Binding an exposed aromatic patch with a nanobody

This site posed a problem of mixed chemistry: greasy side chains lay beside acidic residues and a stretch of accessible backbone. Covering nonpolar surface is generally favorable, but any polar group buried along with it gives up water and needs a new partner. The target was an allene oxide cyclase barrel-like domain-containing protein from Actinomycetes, and the binder was a nanobody.

Target sequence: MYDNLHEILTSFGADIDFENPKLGQSGWYKADLVVPDEGRVGTVDGGYRLVLHRESDGMPMVHLSETLSFPQGDVHVQAWAEFPNLSNGDWLYCPAVGISGELTGRQGFRQWRPVELGKLAEAKVILFTSPTS

Starting nanobody: QVQLQESGGGLVQPGGSLRLSCAASGSTDDILAMGWYRQVPGKERELVATIFVNDNTNFADSARGRFTISRGNAKNTVYLQMNNLKPEDTAVYYCWSPPWGDLLKLTWGQGTQVTVSS

Predicted complex (target, then binder):
């Protein structure tokens, strides 16, 4: 699929108390997926919600949910993450599944990491072909 | 790396208004958000308002409708306009910003006192 995307944020917001993140607080974002020098190939519409503090260390844990839209179909993405990993420059690895069009039923992964605060991430979206049909 | 300096606090009567300012300096290219917390002695800090780099805003319930937050022309300055002030708004107001790379490690200003009394 795509292993060298730039993800360009087009809008975002959040209601997080950054000093004391609280259960149920959330954020949202929209982005364009761009192949460098070729143009936009898709979009991201995503969000996250703080769902628990991990018992071992109190880490605020979020649940991510995203829809990626391509001409070939839509991809659904869900993952659990530590809240700081949304912005610390490390790769976030997320399971992905095709939910429409040619992509229906394909499984794979979405990776991304922020590169420029509030503006740019690097991304990969790999869906495997379905076994024989 | 980022330094934050508040100003504009003072003494005001109930029903009055104040405008707080926060100026950021240093490595300001990394600022995702700026905003305000307040603290009454002996109590936990309370989030008041946030403004993001894209100018989206968020307010605590206690501030919604009475306070506004805005960014100056230079983008490195944020204002909190506080209207219809009440005695329970008396606190030290701190400007804050999360640093790039760890949104749980906030940068704080020194604070500015707001006192609402007759």
């Amino acid at each position: 699929m795509y292993d060298n995307l730039h993800e360009i944020l087009t809008s975002f917001g959040a209601d997080i108390d950054f000093e004391n993140p609280k259960l149920g607080q959330s954020g949202w974002y929209k982005a364009d997926l761009v192949v460098p020098d070729e143009g936009r190939v898709g979009t991201v519409d995503g969000g996250y919600r703080l769902v628990l503090h991990r018992e071992s260390d109190g880490m605020p844990m979020v649940h991510l949910s995203e829809t990626l839209s391509f001409p070939q179909g839509d991809v659904h993405v869900q993952a659990w993450a530590e809240f700081p990993n949304l912005s610390n420059g490390d790769w976030l690895y997320c399971p992905a599944v095709g939910i429409s069009g040619e992509l229906t039923g394909r499984q794979g992964f979405r990776q991304w990491r922020p590169v420029e605060l509030g503006k740019l991430a690097e991304a990969k979206v790999i869906l495997f072909t379905s076994p024989t049909s | 790396q980022v330094q934050l300096q508040e100003s504009g606090g003072g003494l005001v009567q109930p029903g009055g208004s104040l405008r707080l300012s926060c100026a950021a300096s240093g490595s300001t290219d990394d600022i995702l958000a700026m905003g305000w917390y307040r603290q009454v002695p002996g109590k936990e800090r309370e989030l008041v308002a946030t403004i993001f780099v894209n100018d989206n805003t968020n307010f605590a319930d206690s501030a919604r409708g009475r306070f506004t937050i805005s960014r100056g022309n230079a983008k490195n300055t944020v204002y909190l306009q506080m209207n219809n002030l009440k005695p329970e708004d008396t606190a030290v107001y701190y400007c804050w910003s999360p640093p790039w790379g760890d949104l749980l490690k906030l940068t704080w200003g020194q604070g500015t006192q707001v006192t609402v009394s007759s």

All structures and effects on binding described here came from computational prediction, not from laboratory measurement. Residues are numbered sequentially along each chain, without an antibody numbering scheme.

At the start, the nanobody's three binding loops, CDR1 to CDR3, all reached the target. Binder L32 in CDR1 and F52, V53 and N54 in CDR2 gathered around target F12, whose backbone formed hydrogen bonds with binder N54 and N56. Target F18 met binder F52 and the CDR3 residues W96, L103 and L106. The binder's framework covered the acidic target residues D17 and E19, using Y37, R45, L47 and W108. Each step made one or more substitutions in the template, meaning the best design up to that point.

1. The substitution L103→D, in CDR3, greatly reduced predicted binding. The leucine had rested against target F18, F83 and S87, whereas the aspartate variant could not be placed reliably on the target. A likely reason was the cost of taking a carboxylate out of water and setting it beside two phenyl rings. The starting design remained the template.

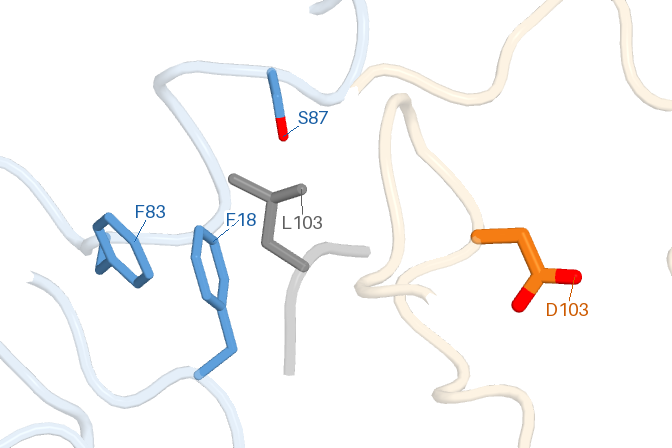
Binder L103→D, laid onto the earlier design's pose, with the old side chain in gray, the new one in orange and target F18, F83 and S87 in blue. These views use one predicted model apiece and draw its polar contacts as dashes; the description keeps to bonds found in a majority of the models.

2. With L32→F in CDR1, predicted binding was greatly improved. Phenylalanine kept the leucine's contacts with target F12 and L117 and also reached G118. Elsewhere, binder R45 gained a salt bridge to target E19, and binder W100 lost touch with target E116. The broader ring plausibly covered the nonpolar surface around F12 more fully, although no single contact could be credited. This variant became the template.

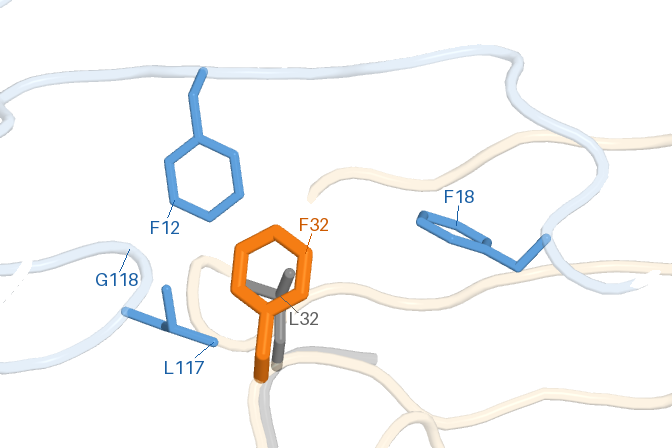
Binder L32→F among target F12, F18, L117 and G118.

3. Making W100→Y and D102→L together in CDR3 reduced predicted binding sharply. The tryptophan had lain against target P114, V115 and L117, while the aspartate had only grazed P84 and S87. No dependable pose emerged, so the effects of a smaller, more polar ring and a lost charge could not be separated. Neither substitution was kept.

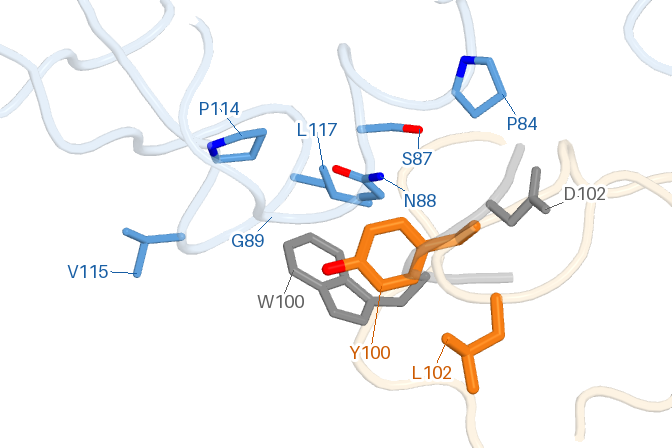
Binder W100→Y and D102→L, with target P84, S87, P114, V115 and L117 among the residues shown.

4. Predicted binding was greatly reduced by F52→W in CDR2. Tryptophan touched the same target residues as phenylalanine, F12, A14 and F18, so the local contacts did not explain the result. Binder R45, however, lost both its packing and its salt bridge with target E19. The bulkier ring may have shifted how the whole nanobody sat. The template retained F52.

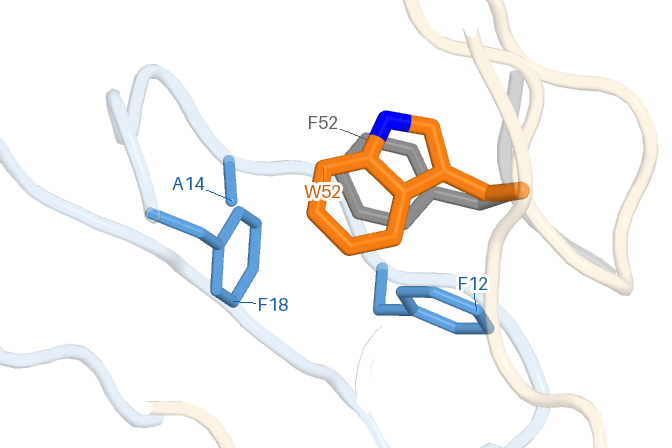
Binder F52→W beside target F12, A14 and F18.

5. The pair F32→L and F52→L left predicted binding much reduced. Binder F32 had contacted target F12, L117 and G118, and binder F52 had spanned target F12, A14 and F18. With leucine at both positions, the model found no convincing arrangement. Because the first substitution undid step 2, the cost of the second remained unknown. Both rings stayed in the template.

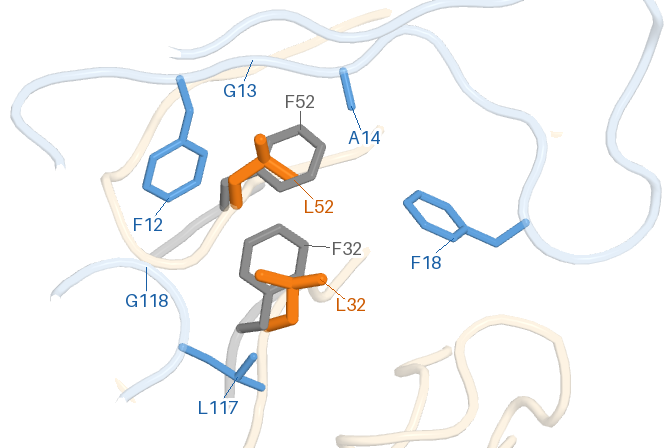
Binder F32→L and F52→L with target F12, G13, A14, F18, L117 and G118.

6. After G101→S in CDR3, predicted binding was essentially unchanged. Glycine had brushed target S87 and N88, and serine brushed N88 and L117, as might be expected at the rim of an interface. Other contacts were redistributed: binder F32 traded target L117 and G118 for F18, binder F52 left target F18, and binder W100 gained target L9 and F12. These shifts brought no clear net benefit, and the serine was not adopted.

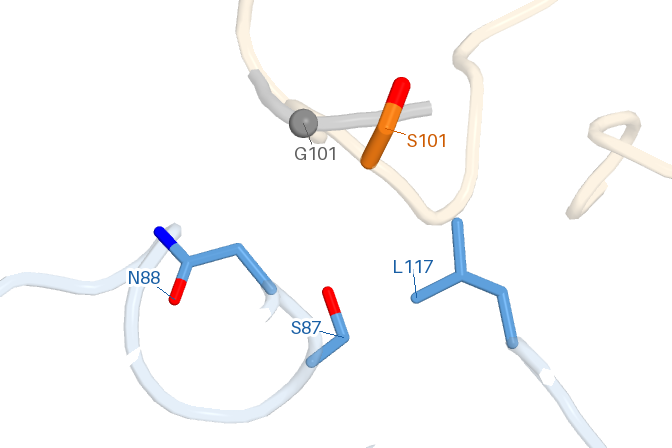
Binder G101→S near target S87, N88 and L117.

7. V53→S, in CDR2, reduced predicted binding. Valine had packed against target F12, which serine scarcely reached, and a new contact between binder F52 and target G13 evidently did not compensate. A side chain both small and polar may have supported this edge of the interface less well, whether through packing or through the shape of the loop. Valine was kept.

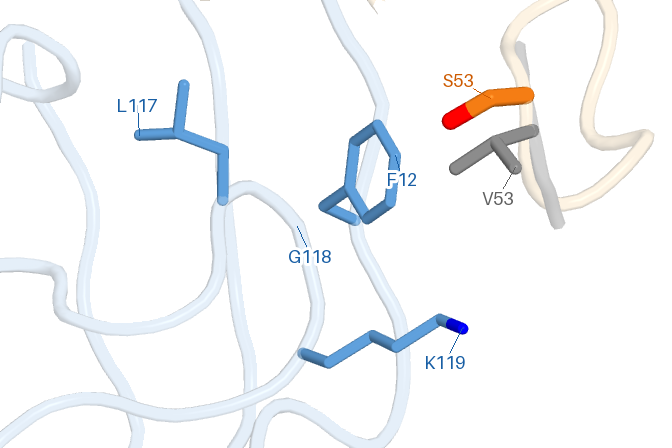
Binder V53→S with target F12, L117, G118 and K119.

8. With F52→E, predicted binding was greatly reduced. The phenyl ring had lain against target F12, A14 and F18, and the glutamate variant had no trustworthy pose. None of those target side chains could offset a negative charge, so the substitution probably combined lost packing with a penalty for burial. The template stood.

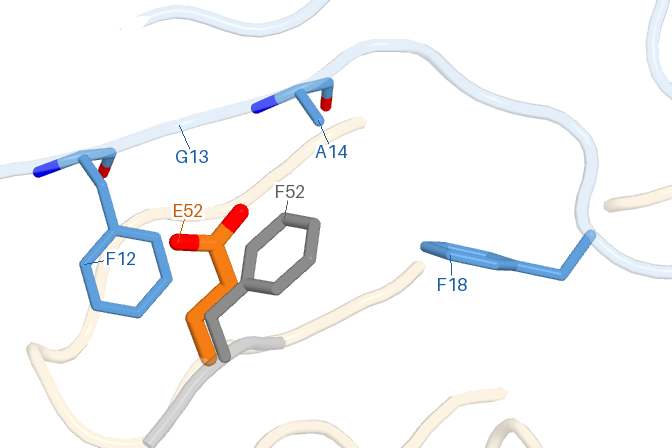
Binder F52→E, laid onto the earlier design's pose, with target F12, G13, A14 and F18.

9. A large reduction in predicted binding followed N56→L in CDR2. Asparagine had made a hydrogen bond to the backbone of target F12, while leucine simply leaned on G13. Binder N58 picked up a hydrogen bond to the backbone of target A14, but this did not rescue the design. The result suggested that the backbone at F12 needed its polar partner, and N56 stayed.

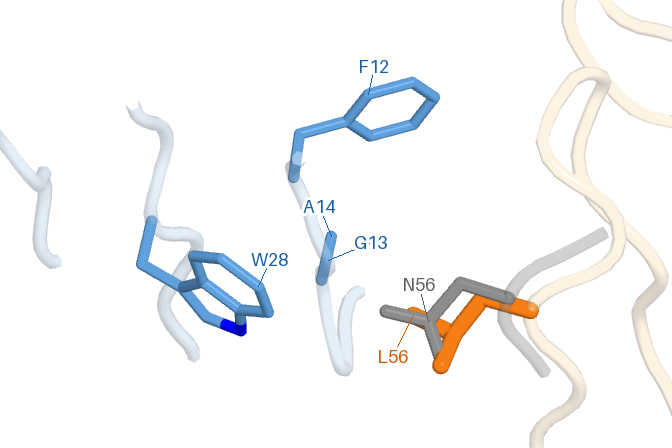
Binder N56→L near target F12, G13, A14 and W28.

10. Combining V53→Q in CDR2 with W96→Y in CDR3 left predicted binding about unchanged. Tyrosine preserved the tryptophan's contact with target F18, whereas glutamine only skimmed target F12. Among other shifts, binder N54 gained a hydrogen bond to target S11, and binder F32 moved from target L117 and G118 to F18. Looser packing at position 53 was thus tolerable in this combination, so it may not have been the whole explanation for step 7. The pair was not carried forward.

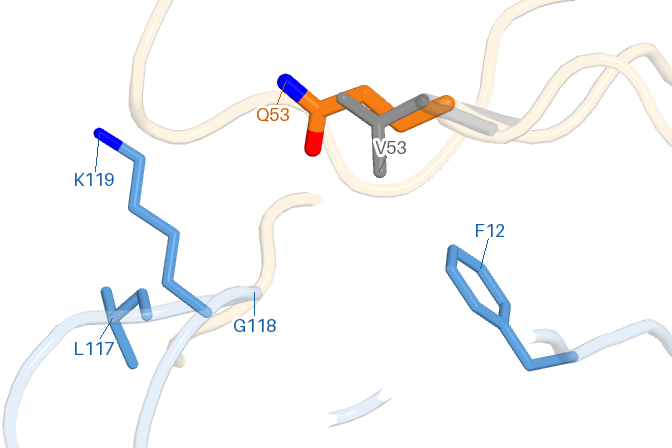
Binder V53→Q with target F12, L117, G118 and K119.

11. Predicted binding was effectively unchanged by W100→F. The smaller ring stayed on target L117 but gave up P114 and V115, which implied that those outer contacts contributed little. It also showed that tryptophan itself was dispensable, though it did not settle whether the tyrosine or the neighboring leucine had caused the loss in step 3. The template kept W100.

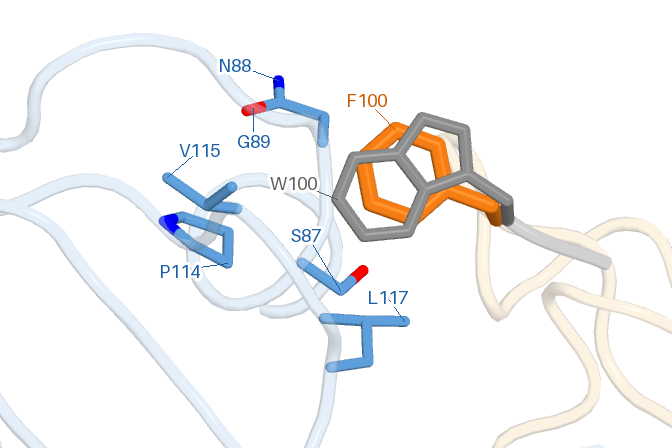
Binder W100→F with target S87, N88, G89, P114, V115 and L117.

12. When F52→W was paired with L104→F in CDR3, predicted binding was strongly reduced. Binder F104 kept the leucine's contacts with target P21, P60, F83 and P84 and added F18, while position 52 kept its partners. Yet binder L103 lost target F83, and binder R45 again let go of target E19. Since F52→W had been very costly alone, the effect of F104 could not be judged. Both were discarded.

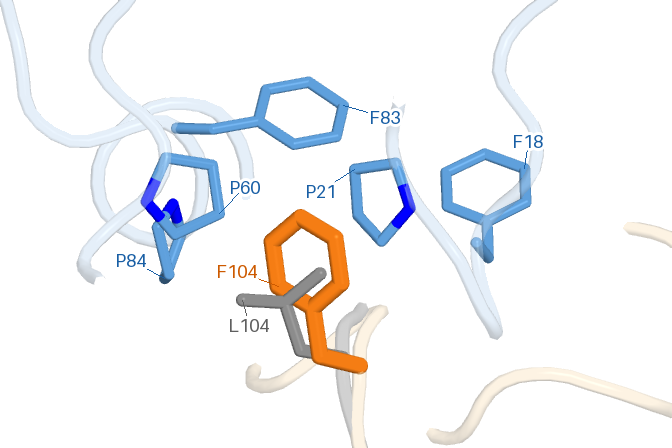
Binder L104→F among target F18, P21, P60, F83 and P84.

13. F52→G together with W100→V greatly reduced predicted binding. One substitution removed the ring that had covered target F12, A14 and F18, and the other shortened the side chain that had reached target P114, V115 and L117. The resulting complex was too uncertain to interpret. Lost nonpolar surface was a reasonable explanation, but it could not be apportioned between the two sites, and neither substitution was retained.

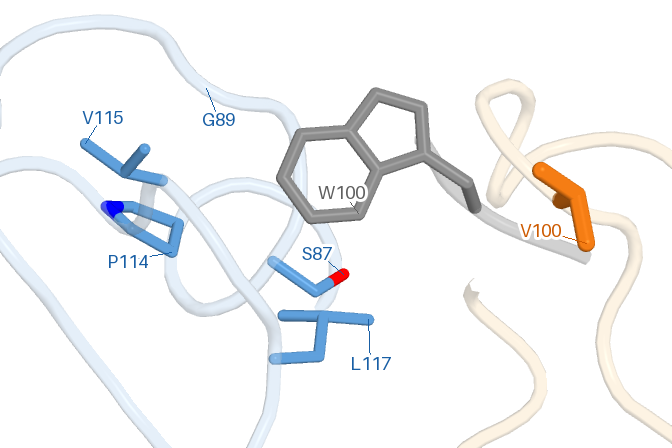
Binder W100→V, laid onto the earlier design's pose, with target S87, G89, P114, V115 and L117.

14. With N56→F and L103→Q, predicted binding was reduced. Position 56 exchanged its hydrogen bond to the target F12 backbone for packing against G13, A14 and W28. Glutamine gave up the leucine's hold on target F18, F83 and S87 and made only glancing contact with P84. Binder R45 also lost target E19, and binder F52 lost target A14. Either substitution could have been responsible, and the template was left as it was.

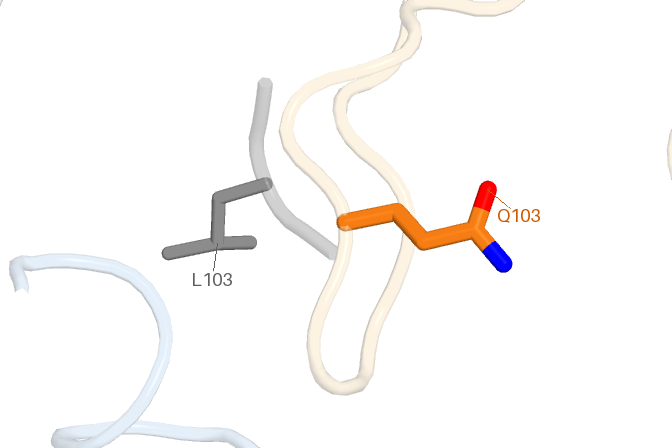
Binder L103→Q, with the old binder laid onto the new pose and no target residue near enough to be drawn.

15. On its own, F52→S reduced predicted binding severely. The ring's contacts with target F12, A14 and F18 gave way to a variant that could not be docked with confidence. Because serine is uncharged, this suggested that losing the large nonpolar side chain was damaging even without the charge introduced in step 8. The template again kept F52.

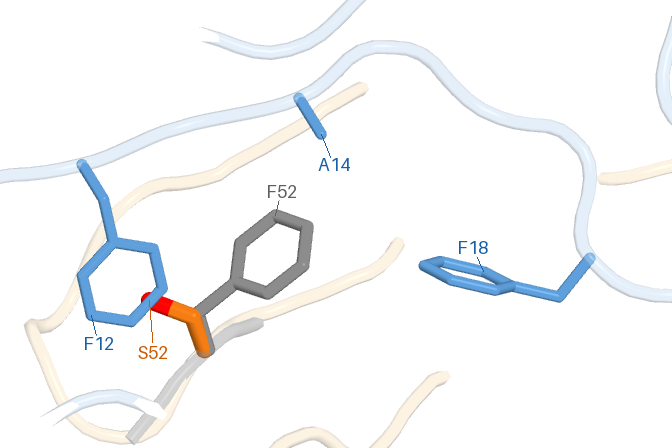
Binder F52→S, laid onto the earlier design's pose, beside target F12, A14 and F18.

16. Predicted binding was greatly reduced when F52→A accompanied L106→Y in CDR3. Binder L106 had lain against target F18 and E19, so both substitutions altered neighbors of F18, and no reliable pose remained. Given the serine result, truncation at position 52 could have accounted for the loss, leaving the effect of tyrosine unresolved. The pair was set aside.

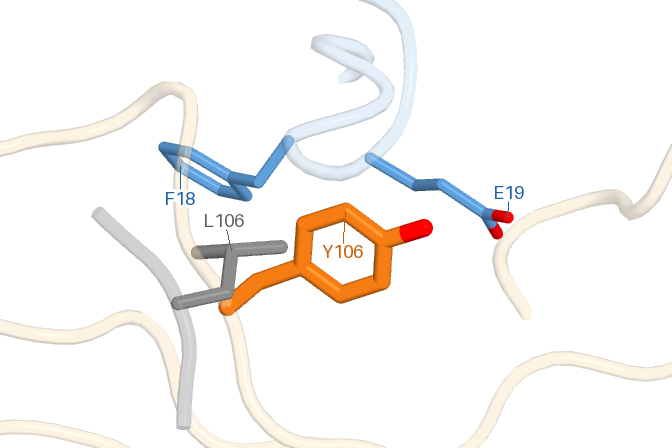
Binder L106→Y beside target F18 and E19.

17. The CDR3 substitutions P98→N and G101→Y improved predicted binding. Proline had made no steady contact, and asparagine only just reached target F18. Tyrosine, like the glycine before it, merely grazed target S87 and N88. Binder F32 lost target G118 and binder L104 lost target P21, so the contacts did not explain the gain. Replacing proline and glycine alters which conformations a backbone prefers, and the loop may have benefited, but neither substitution was tested alone. Both entered the template.

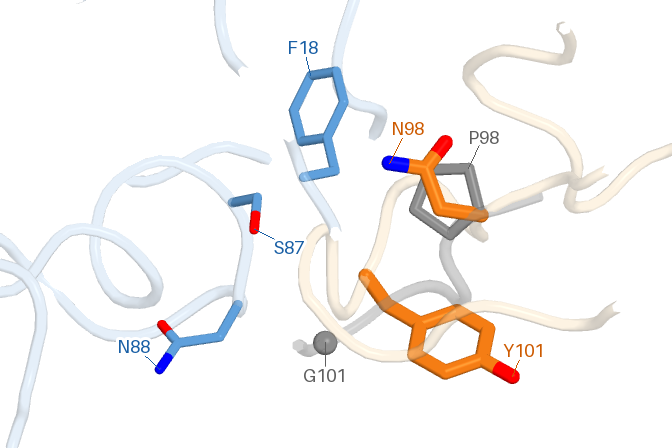
Binder P98→N and G101→Y with target F18, S87 and N88.

18. Introducing F52→Y and N54→G into CDR2 reduced predicted binding. Tyrosine kept the contacts with target F12, A14 and F18 and added a hydrogen bond to the A14 backbone. Glycine lost both the asparagine's packing against target F12 and its hydrogen bond to that residue's backbone. That loss may have outweighed the new bond, although the tyrosine could have carried a cost of its own. Neither was adopted.

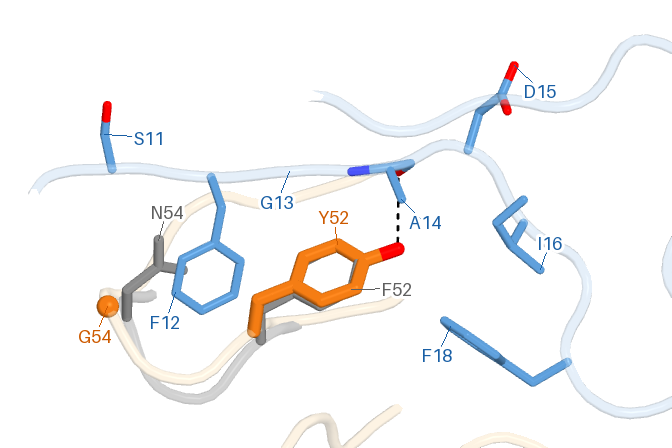
Binder F52→Y and N54→G along target S11, F12, G13, A14, D15, I16 and F18.

The best design overall was the template from step 17, which carried L32→F, P98→N and G101→Y. Its predicted binding was greatly improved over the start, and its interface was modelled with moderate confidence.

Final nanobody: QVQLQESGGGLVQPGGSLRLSCAASGSTDDIFAMGWYRQVPGKERELVATIFVNDNTNFADSARGRFTISRGNAKNTVYLQMNNLKPEDTAVYYCWSNPWYDLLKLTWGQGTQVTVSS

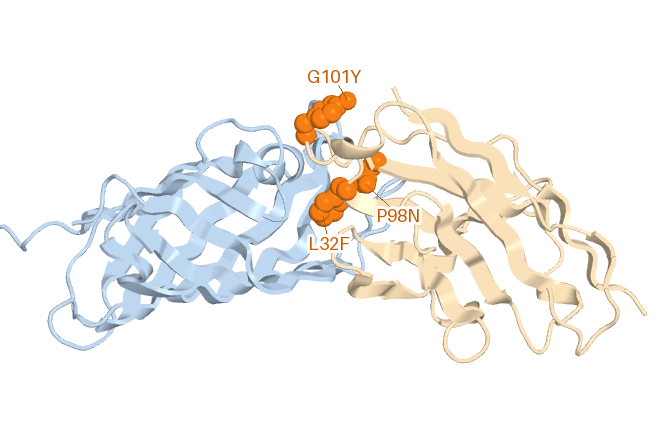
The whole final complex, with the target in pale blue, the binder in pale orange and the side chains that differ from the start as orange spheres.

Taken together, the predictions favored a binder that covered target F12 and F18 with nonpolar side chains of suitable size. Phenylalanine outperformed leucine at binder position 32. Phenylalanine was also preferred at position 52, where it bridged both target rings: tryptophan, serine and glutamate were each very costly alone, and every pair that altered this position lost ground. Binder L103 suited the patch formed by target F18 and F83, with binder W96, L104 and L106 completing the cover around F18.

Where the target presented backbone or charge, the predictions favored polar partners. Binder N54 and N56 bonded to the target F12 backbone, with the clearer evidence for N56. Binder Y37 bonded to target D17 and the nearby backbone, and binder R45 paired with target E19, although neither framework residue was substituted. The rim was more permissive, accepting phenylalanine or tryptophan at binder position 100, serine at 101, and favoring Y101 in combination with N98. The changes to avoid, according to the predictions, were a negative charge at binder position 52 or 103, a much smaller or bulkier residue at 52, serine at 53, and a greasy side chain in place of the hydrogen-bonding amide at 56.